Scientist: The target is archease from Pseudomonadota: MADIGVRGFGSTPEEAFAQTAVAMTAVICNPNHVDPREKMTIEVEREDGDSLEDLLVDFLNAVIYEMAVRGMLFSRFQVTIDDHRLKADCWGEPVDRQKHQPAVEVKGATYTELKVGQTEDGQWMAQCILDV

The starting nanobody, numbered sequentially rather than by an antibody scheme, is: QVQLVESGGGLVQAGGSLRLSCAASGAKGDIYVVTWFRQAPGKEREFVAAVFGGGRVKTYLPSVKGRFTISRDNAKNTVYLQMSSLKPEDTAVYYCGGHDEKSLSRFPDPDYWGQGTQVTVSS

Predicted starting complex, target first:
């Protein structure tokens, strides 16, 4: 069993989430080889009491599921978080094994080392461990 | 030993509505993702809709978005598929499948399957 950590940084929580998703793709393949040709949208409903950590895990797992459902890889993400939901636009293309040479299968995002917060210099950071 | 049991299928005229249920039973009450699939005669099984454990993430086949609504009642361990504005091309056997947190990437082979329920939409 292999576990791989992913971490994203940004000036906002939204940017940190997006960069964490890019890091997840980087576990699978070189994201620079995934052309952002086709868009799809993920929404995570938000309720009172839901933490940013809860949203991150749901978001990453939704991306993993959509990769499997659509047979796609994603390399660019734009995330918006408000009081009612997380919305993510995800861009990528169908998996091509010769082009992308996927190295591993990401089975799920976990609650291990799960954190969303600000660093000492005020930058946002989002992270967790992936089950591969 | 988780069992998924679909119900609510039947014959309906075009434009009509049906609500399908996928009830889970067994020692494990929570299935992380429940997915509805359908299979028409002579066609491959296709994804219809899915809902995640907290009910916060829902996704749909584009051709059913706006007509079908998936929902989850965790207290009853039941997932519903409310189908409205039904069309003859929605005719199929509808199956529910379940994925644990560690099997999301195995979309066509869920950890748990139901037996299916027939939906027939007449014109």
């Amino acid at each position: 069993m292999a576990d791989i950590g992913v971490r994203g940084f940004g000036s906002t929580p939204e940017e940190a989430f997006a960069q964490t998703a890019v890091a997840m793709t980087a576990v699978i393949c070189n994201p620079n080889h995934v052309d952002p040709r086709e868009k799809m949208t993920i929404e995570v409903e938000r309720e009172d009491g839901d933490s940013l950590e809860d949203l991150l895990v749901d978001f990453l797992n939704a991306v993993i599921y959509e990769m499997a459902v659509r047979g796609m890889l994603f390399s660019r993400f734009q995330v918006t978080i408000d009081d009612h939901r997380l919305k993510a636009d995800c861009w990528g293309e169908p998996v091509d094994r010769q082009k992308h040479q996927p190295a591993v299968e990401v089975k799920g995002a976990t609650y291990t080392e799960l954190k969303v917060g600000q660093t000492e210099d005020g930058q946002w950071m989002a992270q967790c461990i992936l089950d591969v | 030993q988780v069992q998924l049991v679909e119900s609510g299928g039947g014959l309906v005229q075009a434009g009509g509505s049906l609500r399908l249920s996928c009830a889970a039973s067994g020692a494990k009450g929570d299935i992380y993702v429940v997915t509805w699939f359908r299979q028409a005669p002579g066609k491959e099984r296709e994804f219809v809709a899915a809902v995640f454990g907290g009910g916060r993430v829902k996704t749909y086949l584009p051709s059913v978005k706006g007509r079908f609504t998936i929902s989850r009642d965790n207290a009853k361990n039941t997932v519903y598929l409310q189908m409205s504005s039904l069309k003859p091309e929605d005719t199929a056997v509808y199956y529910c499948g379940g994925h644990d947190e560690k099997s999301l990437s195995r979309f066509p082979d869920p950890d748990y399957w139901g037996q299916g329920t027939q939906v027939t939409v007449s014109s």

All structures and binding effects here are computed, not measured.

In CDR3, the binder's Ser105 hydrogen-bonds to and rests against the target's Glu105. What does p.Ser105Gly do?

Colleague: The modelled interface deteriorates. Glycine loses that bond and only grazes target Ala68, Val106 and Lys107. Its flexibility may also loosen the loop.

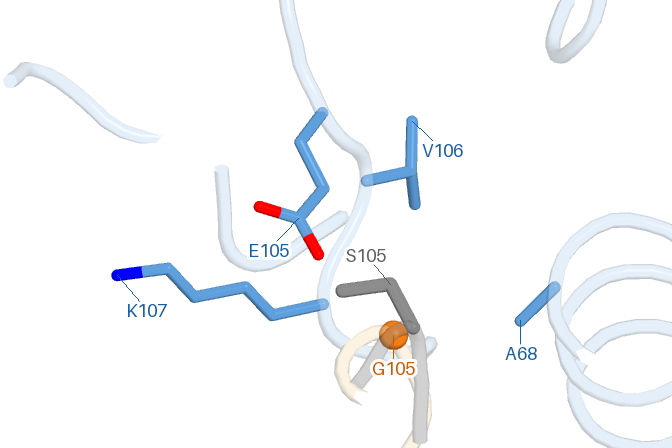
The p.Ser105Gly change near target Ala68, Glu105, Val106 and Lys107, with the old side chain gray, the new one orange and target residues blue. These views use one predicted model apiece and draw its polar contacts as dashes; the description keeps to bonds found in a majority of the models.

Scientist: His99, also in CDR3, just brushes the target's Tyr65. How does p.His99Phe fare?

Colleague: It is predicted to impair binding severely. Phenylalanine makes equally marginal contact with Tyr65, so the contacts don't explain the result.

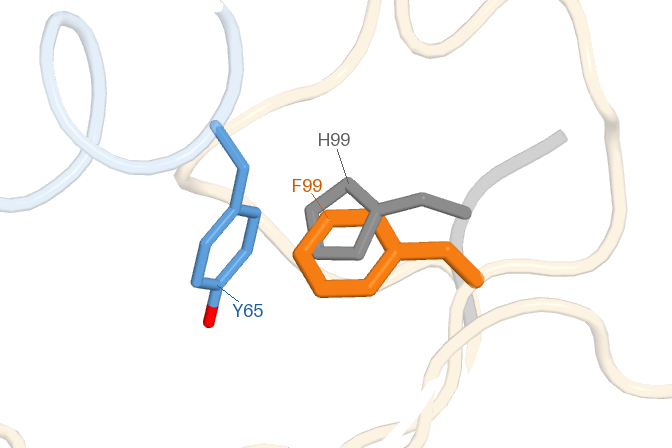
The p.His99Phe change beside target Tyr65.

Scientist: Phe52 in CDR2 lies against the target's helical Asn61, Ala62 and Tyr65. What about p.Phe52Ser?

Colleague: That is computed to be highly unfavorable. Serine keeps only Tyr65, which loses its hydrogen bond with binder Thr35 and its packing with Phe47 and Ala50. The binder's Arg56 and Val57 gain contacts, but these apparently cannot replace a broad ring covering the helix.

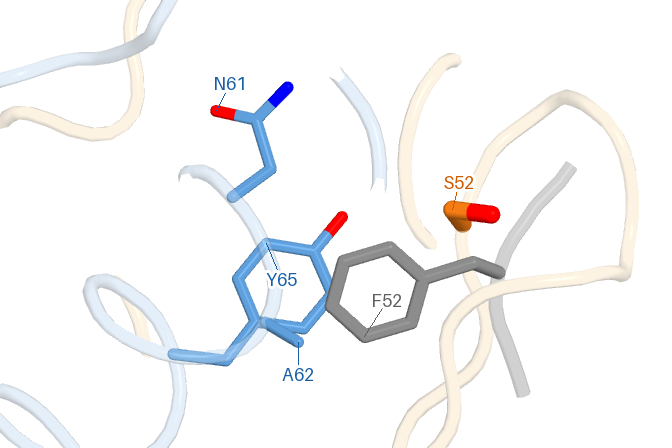
The p.Phe52Ser change with target Asn61, Ala62 and Tyr65.

Scientist: Val57 in CDR2 sits against Val44 on a target strand. What happens with p.Val57Lys?

Colleague: The modelled interface deteriorates sharply, and the variant cannot be placed reliably. A long, charged side chain probably fits poorly in a snug hydrophobic spot.

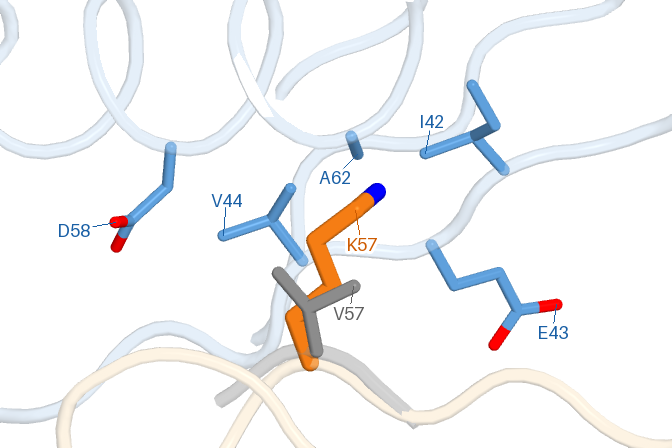
The p.Val57Lys change, overlaid on the incumbent's pose, near target Val44, Asp58 and Ala62.

Scientist: Arg106 in CDR3 makes only glancing contact with target Glu105. And p.Arg106Phe?

Colleague: It is predicted to impair binding greatly, leaving no trustworthy pose. Arginine's charged, hydrogen-bonding tip may matter more near that glutamate than the light contact suggests.

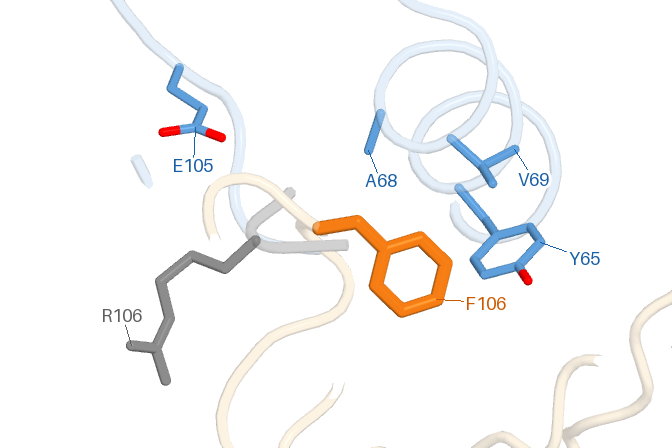
The p.Arg106Phe change with target Tyr65, Ala68, Val69 and Glu105.

Scientist: Back to the binder's Ser105, with its hydrogen bond to target Glu105. What comes of p.Ser105Arg?

Colleague: The modelled interface improves, and this variant becomes the incumbent. Arg105 itself makes no lasting contact with the target. Instead, its neighbor Arg106 forms a salt bridge with target Glu105 and lies against both it and Lys107, while binder Phe107 leaves target Ala68. The benefit seems indirect, through a rearranged loop.

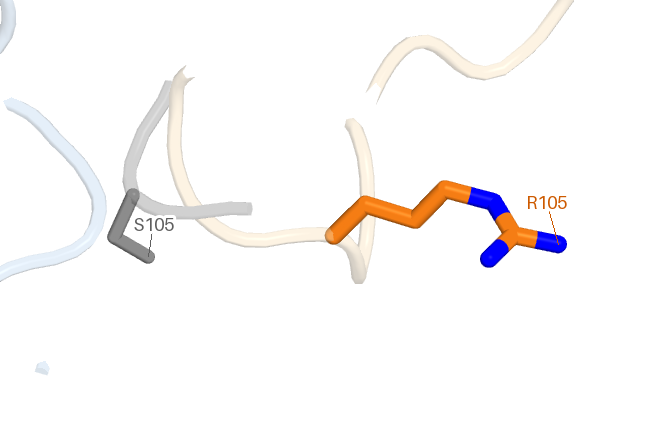
The p.Ser105Arg change, with the earlier binder overlaid on the new pose and no target residue close enough to draw.

Scientist: Besides those contacts, binder Arg106 now hydrogen-bonds to the backbone of target Glu105, and sits near the like charge of Lys107. How does p.Arg106Lys compare?

Colleague: It is computed to be strongly unfavorable. Lysine holds no steady contact, and binder Phe107 comes away from target Ile64. Positive charge alone seems insufficient: arginine's flat guanidinium group offers more hydrogen-bond donors and a broader packing surface.

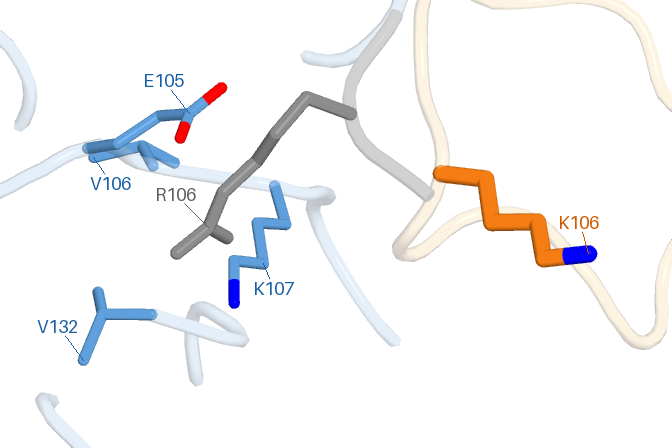
The p.Arg106Lys change with target Glu105, Val106, Lys107 and Val132.

Scientist: Gly53 in CDR2 only skims the target's Asp58. What does p.Gly53Ser give?

Colleague: A large deterioration of the modelled interface, with no dependable pose. There may be no room for a side chain, or the loop may need a backbone shape that favors glycine.

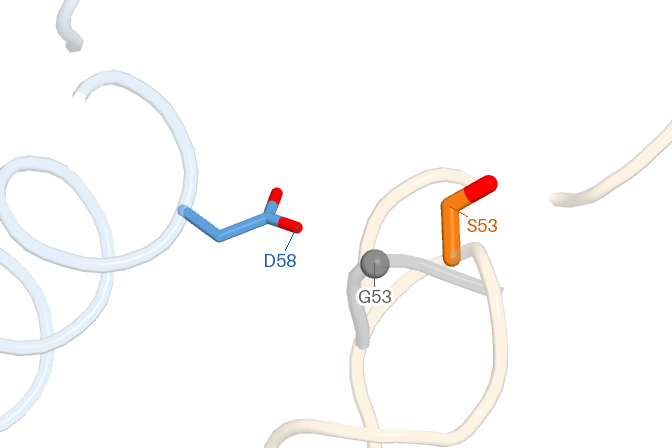
The p.Gly53Ser change, overlaid on the incumbent's pose, beside target Asp58.

Scientist: Tyr32 in CDR1 hydrogen-bonds to target Asp58 and Asn61, and leans on Asn61. What is the effect of p.Tyr32Phe?

Colleague: Binding is predicted to be badly impaired, and the binder's placement becomes uncertain. Only the hydroxyl is removed, so its bonds to this polar part of the helix are probably what matters.

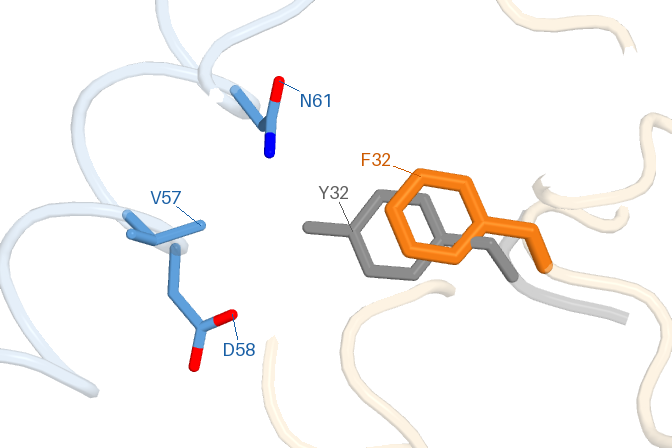
The p.Tyr32Phe change with target Val57, Asp58 and Asn61.

Scientist: The binder's Phe107, in CDR3, nestles against target Ile64 and Tyr65. What about p.Phe107Tyr?

Colleague: The modelled interface deteriorates markedly. The ring rests on target Ala68 instead, and binder Tyr32 loses its hydrogen bond to Asn61. The added hydroxyl likely suits this nonpolar patch poorly and displaces the ring.

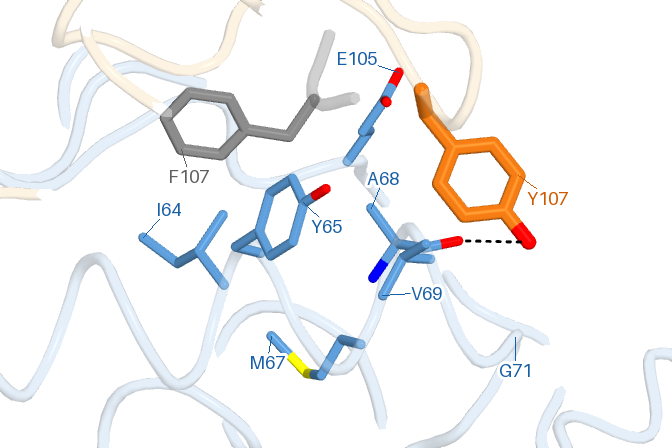
The p.Phe107Tyr change with target Ile64, Tyr65, Ala68 and Val69.

Scientist: Lys28 in CDR1 has no persistent contact with the target. How does p.Lys28Thr do?

Colleague: It is predicted to improve binding, so it joins Arg105 in the incumbent. Threonine doesn't engage the target either, and the contacts offer no explanation.

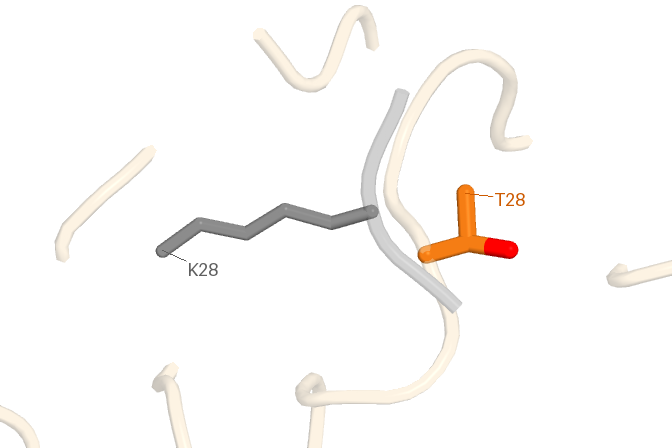
The p.Lys28Thr change, with no target residue close enough to draw.

Scientist: Binder Val57 still rests on target Val44. What does p.Val57Ile do?

Colleague: The change is computed to be very unfavorable. Isoleucine keeps Val44 and also reaches target Asp58 and Ala62. However, binder Tyr32 loses its hydrogen bond to Asp58, Thr59 loses its bond to target Arg70, and Arg106 stops packing against target Lys107. As with lysine, extra bulk may keep the binder from seating properly.

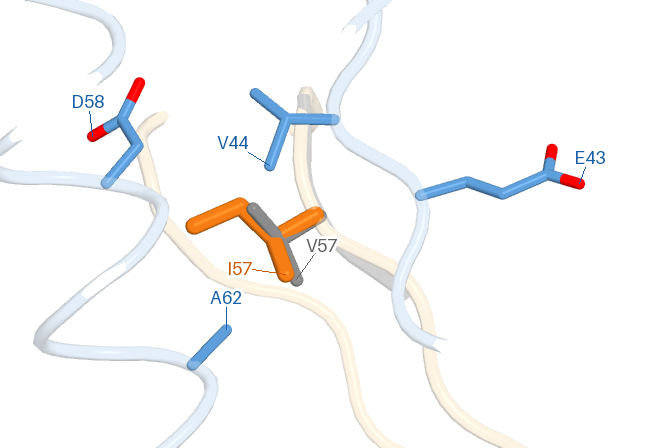
The p.Val57Ile change with target Glu43, Val44, Asp58 and Ala62.

Scientist: With Thr28 in place, binder Tyr32 still bonds to target Asp58 and Asn61. How does p.Tyr32Phe fare in this background?

Colleague: Again the modelled interface deteriorates steeply. Phenylalanine keeps no stable contact, and binder Thr59 loses its hydrogen bond to target Arg70. The hydroxyl appears to anchor the ring.

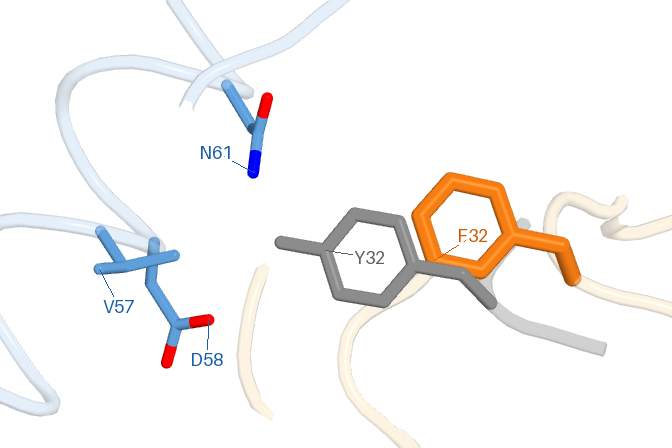
The p.Tyr32Phe change in the Thr28 background, with target Val57, Asp58 and Asn61.

Scientist: And p.Arg106Lys here, where the binder's arginine pairs with target Glu105 and lies along Lys107?

Colleague: It is predicted to impair binding substantially here too. Lysine fails to hold the target, and binder Pro108 loses Tyr65, although Phe107 gains target Ala68. This again suggests a need for arginine's shape as well as its charge.

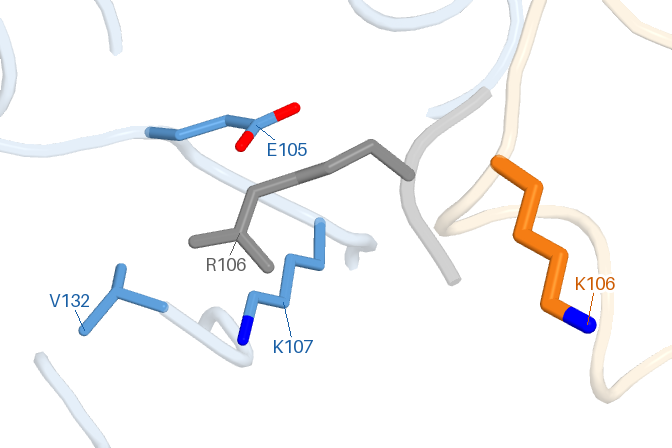
The p.Arg106Lys change in the Thr28 background, with target Glu105, Lys107 and Val132.

Scientist: The binder's Arg105 has no steady partner on the target. What happens with p.Arg105Gly?

Colleague: That is computed to be deeply unfavorable. Glycine gains a backbone hydrogen bond with target Lys107, and binder Leu104 meets Asn61. But Arg106 no longer packs against target Glu105 or Lys107, and Thr59 loses its bond to Arg70. Arg105 plausibly helps hold the loop in a shape that presents its neighbor.

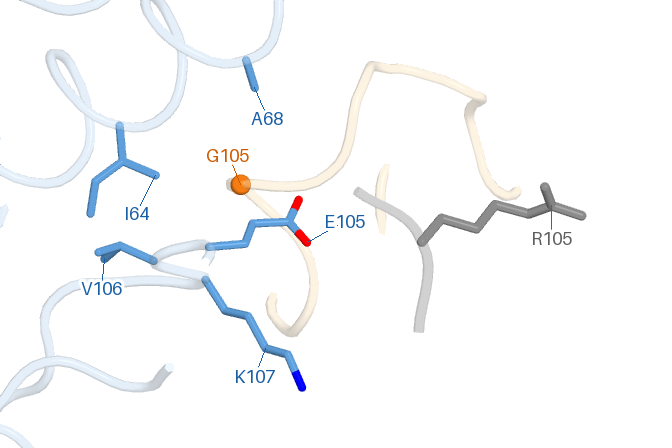
The p.Arg105Gly change, with the earlier binder overlaid on the new pose, near target Ile64, Ala68, Glu105 and Lys107.

Scientist: Arg56 in CDR2 forms salt bridges with target Asp50 and Asp58, lies against Val44 and Glu45, and bonds backbone to backbone with Glu45. What about p.Arg56Ile?

Colleague: The modelled interface deteriorates drastically, and no reliable pose emerges. Isoleucine cannot pair with the aspartates, which probably leaves this acidic patch without a partner.

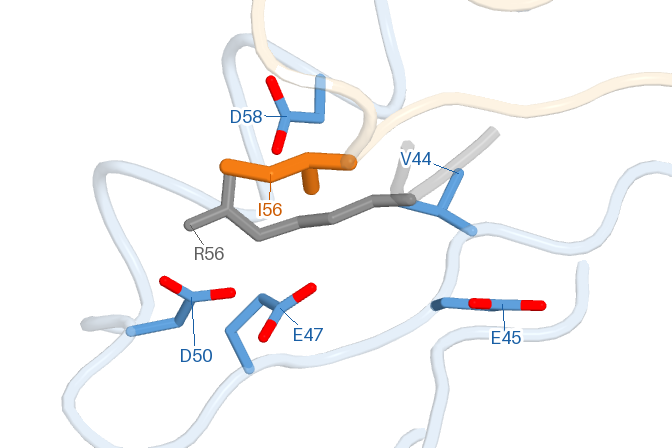
The p.Arg56Ile change with target Val44, Glu45, Glu47, Asp50 and Asp58.

Scientist: Which design is best overall?

Colleague: The one carrying p.Ser105Arg and p.Lys28Thr. It is predicted to bind better than the starting design, and its interface is modelled with confidence: QVQLVESGGGLVQAGGSLRLSCAASGATGDIYVVTWFRQAPGKEREFVAAVFGGGRVKTYLPSVKGRFTISRDNAKNTVYLQMSSLKPEDTAVYYCGGHDEKSLRRFPDPDYWGQGTQVTVSS

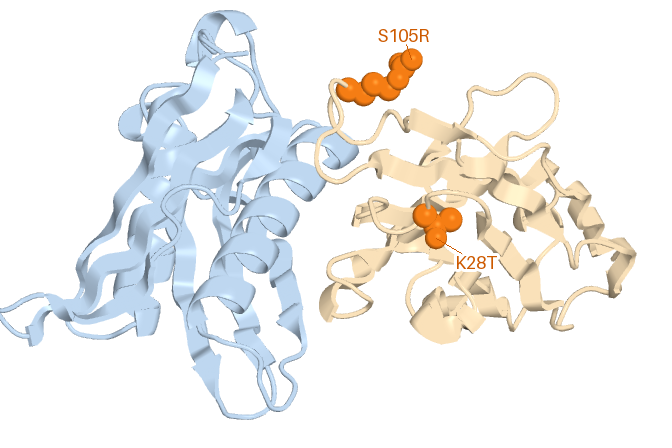
The final complex, with the target pale blue, the binder pale orange and the side chains that differ from the start as orange spheres.

Scientist: So what does this target want from a binder?

Colleague: The predictions favor close, largely nonpolar coverage of the helix around target Tyr65. The binder's Phe52 and Phe107 supply aromatic rings, joined by Val33, Phe47, Ala50 and Pro108, while Thr35 hydrogen-bonds to Tyr65. Binder Thr59 bonds to target Glu66 and Arg70, though neither threonine is tested by a change.

Around that core, they favor specific polar partners: the hydroxyl of binder Tyr32 for target Asp58 and Asn61, Arg56 for the acidic Asp50 and Asp58, and Arg106 for target Glu105. Apparently tight spots in the binder call for Gly53 and Val57. Its Arg105, Thr28 and His99 are also preferred, despite little or no direct contact.

In the binder, the predictions argue against enlarging positions 53 or 57, shrinking Phe52, stripping the charge from Arg56 or putting glycine at 105. Even conservative changes are computed to be costly: lysine for Arg106, removing the hydroxyl of Tyr32 or adding one to Phe107.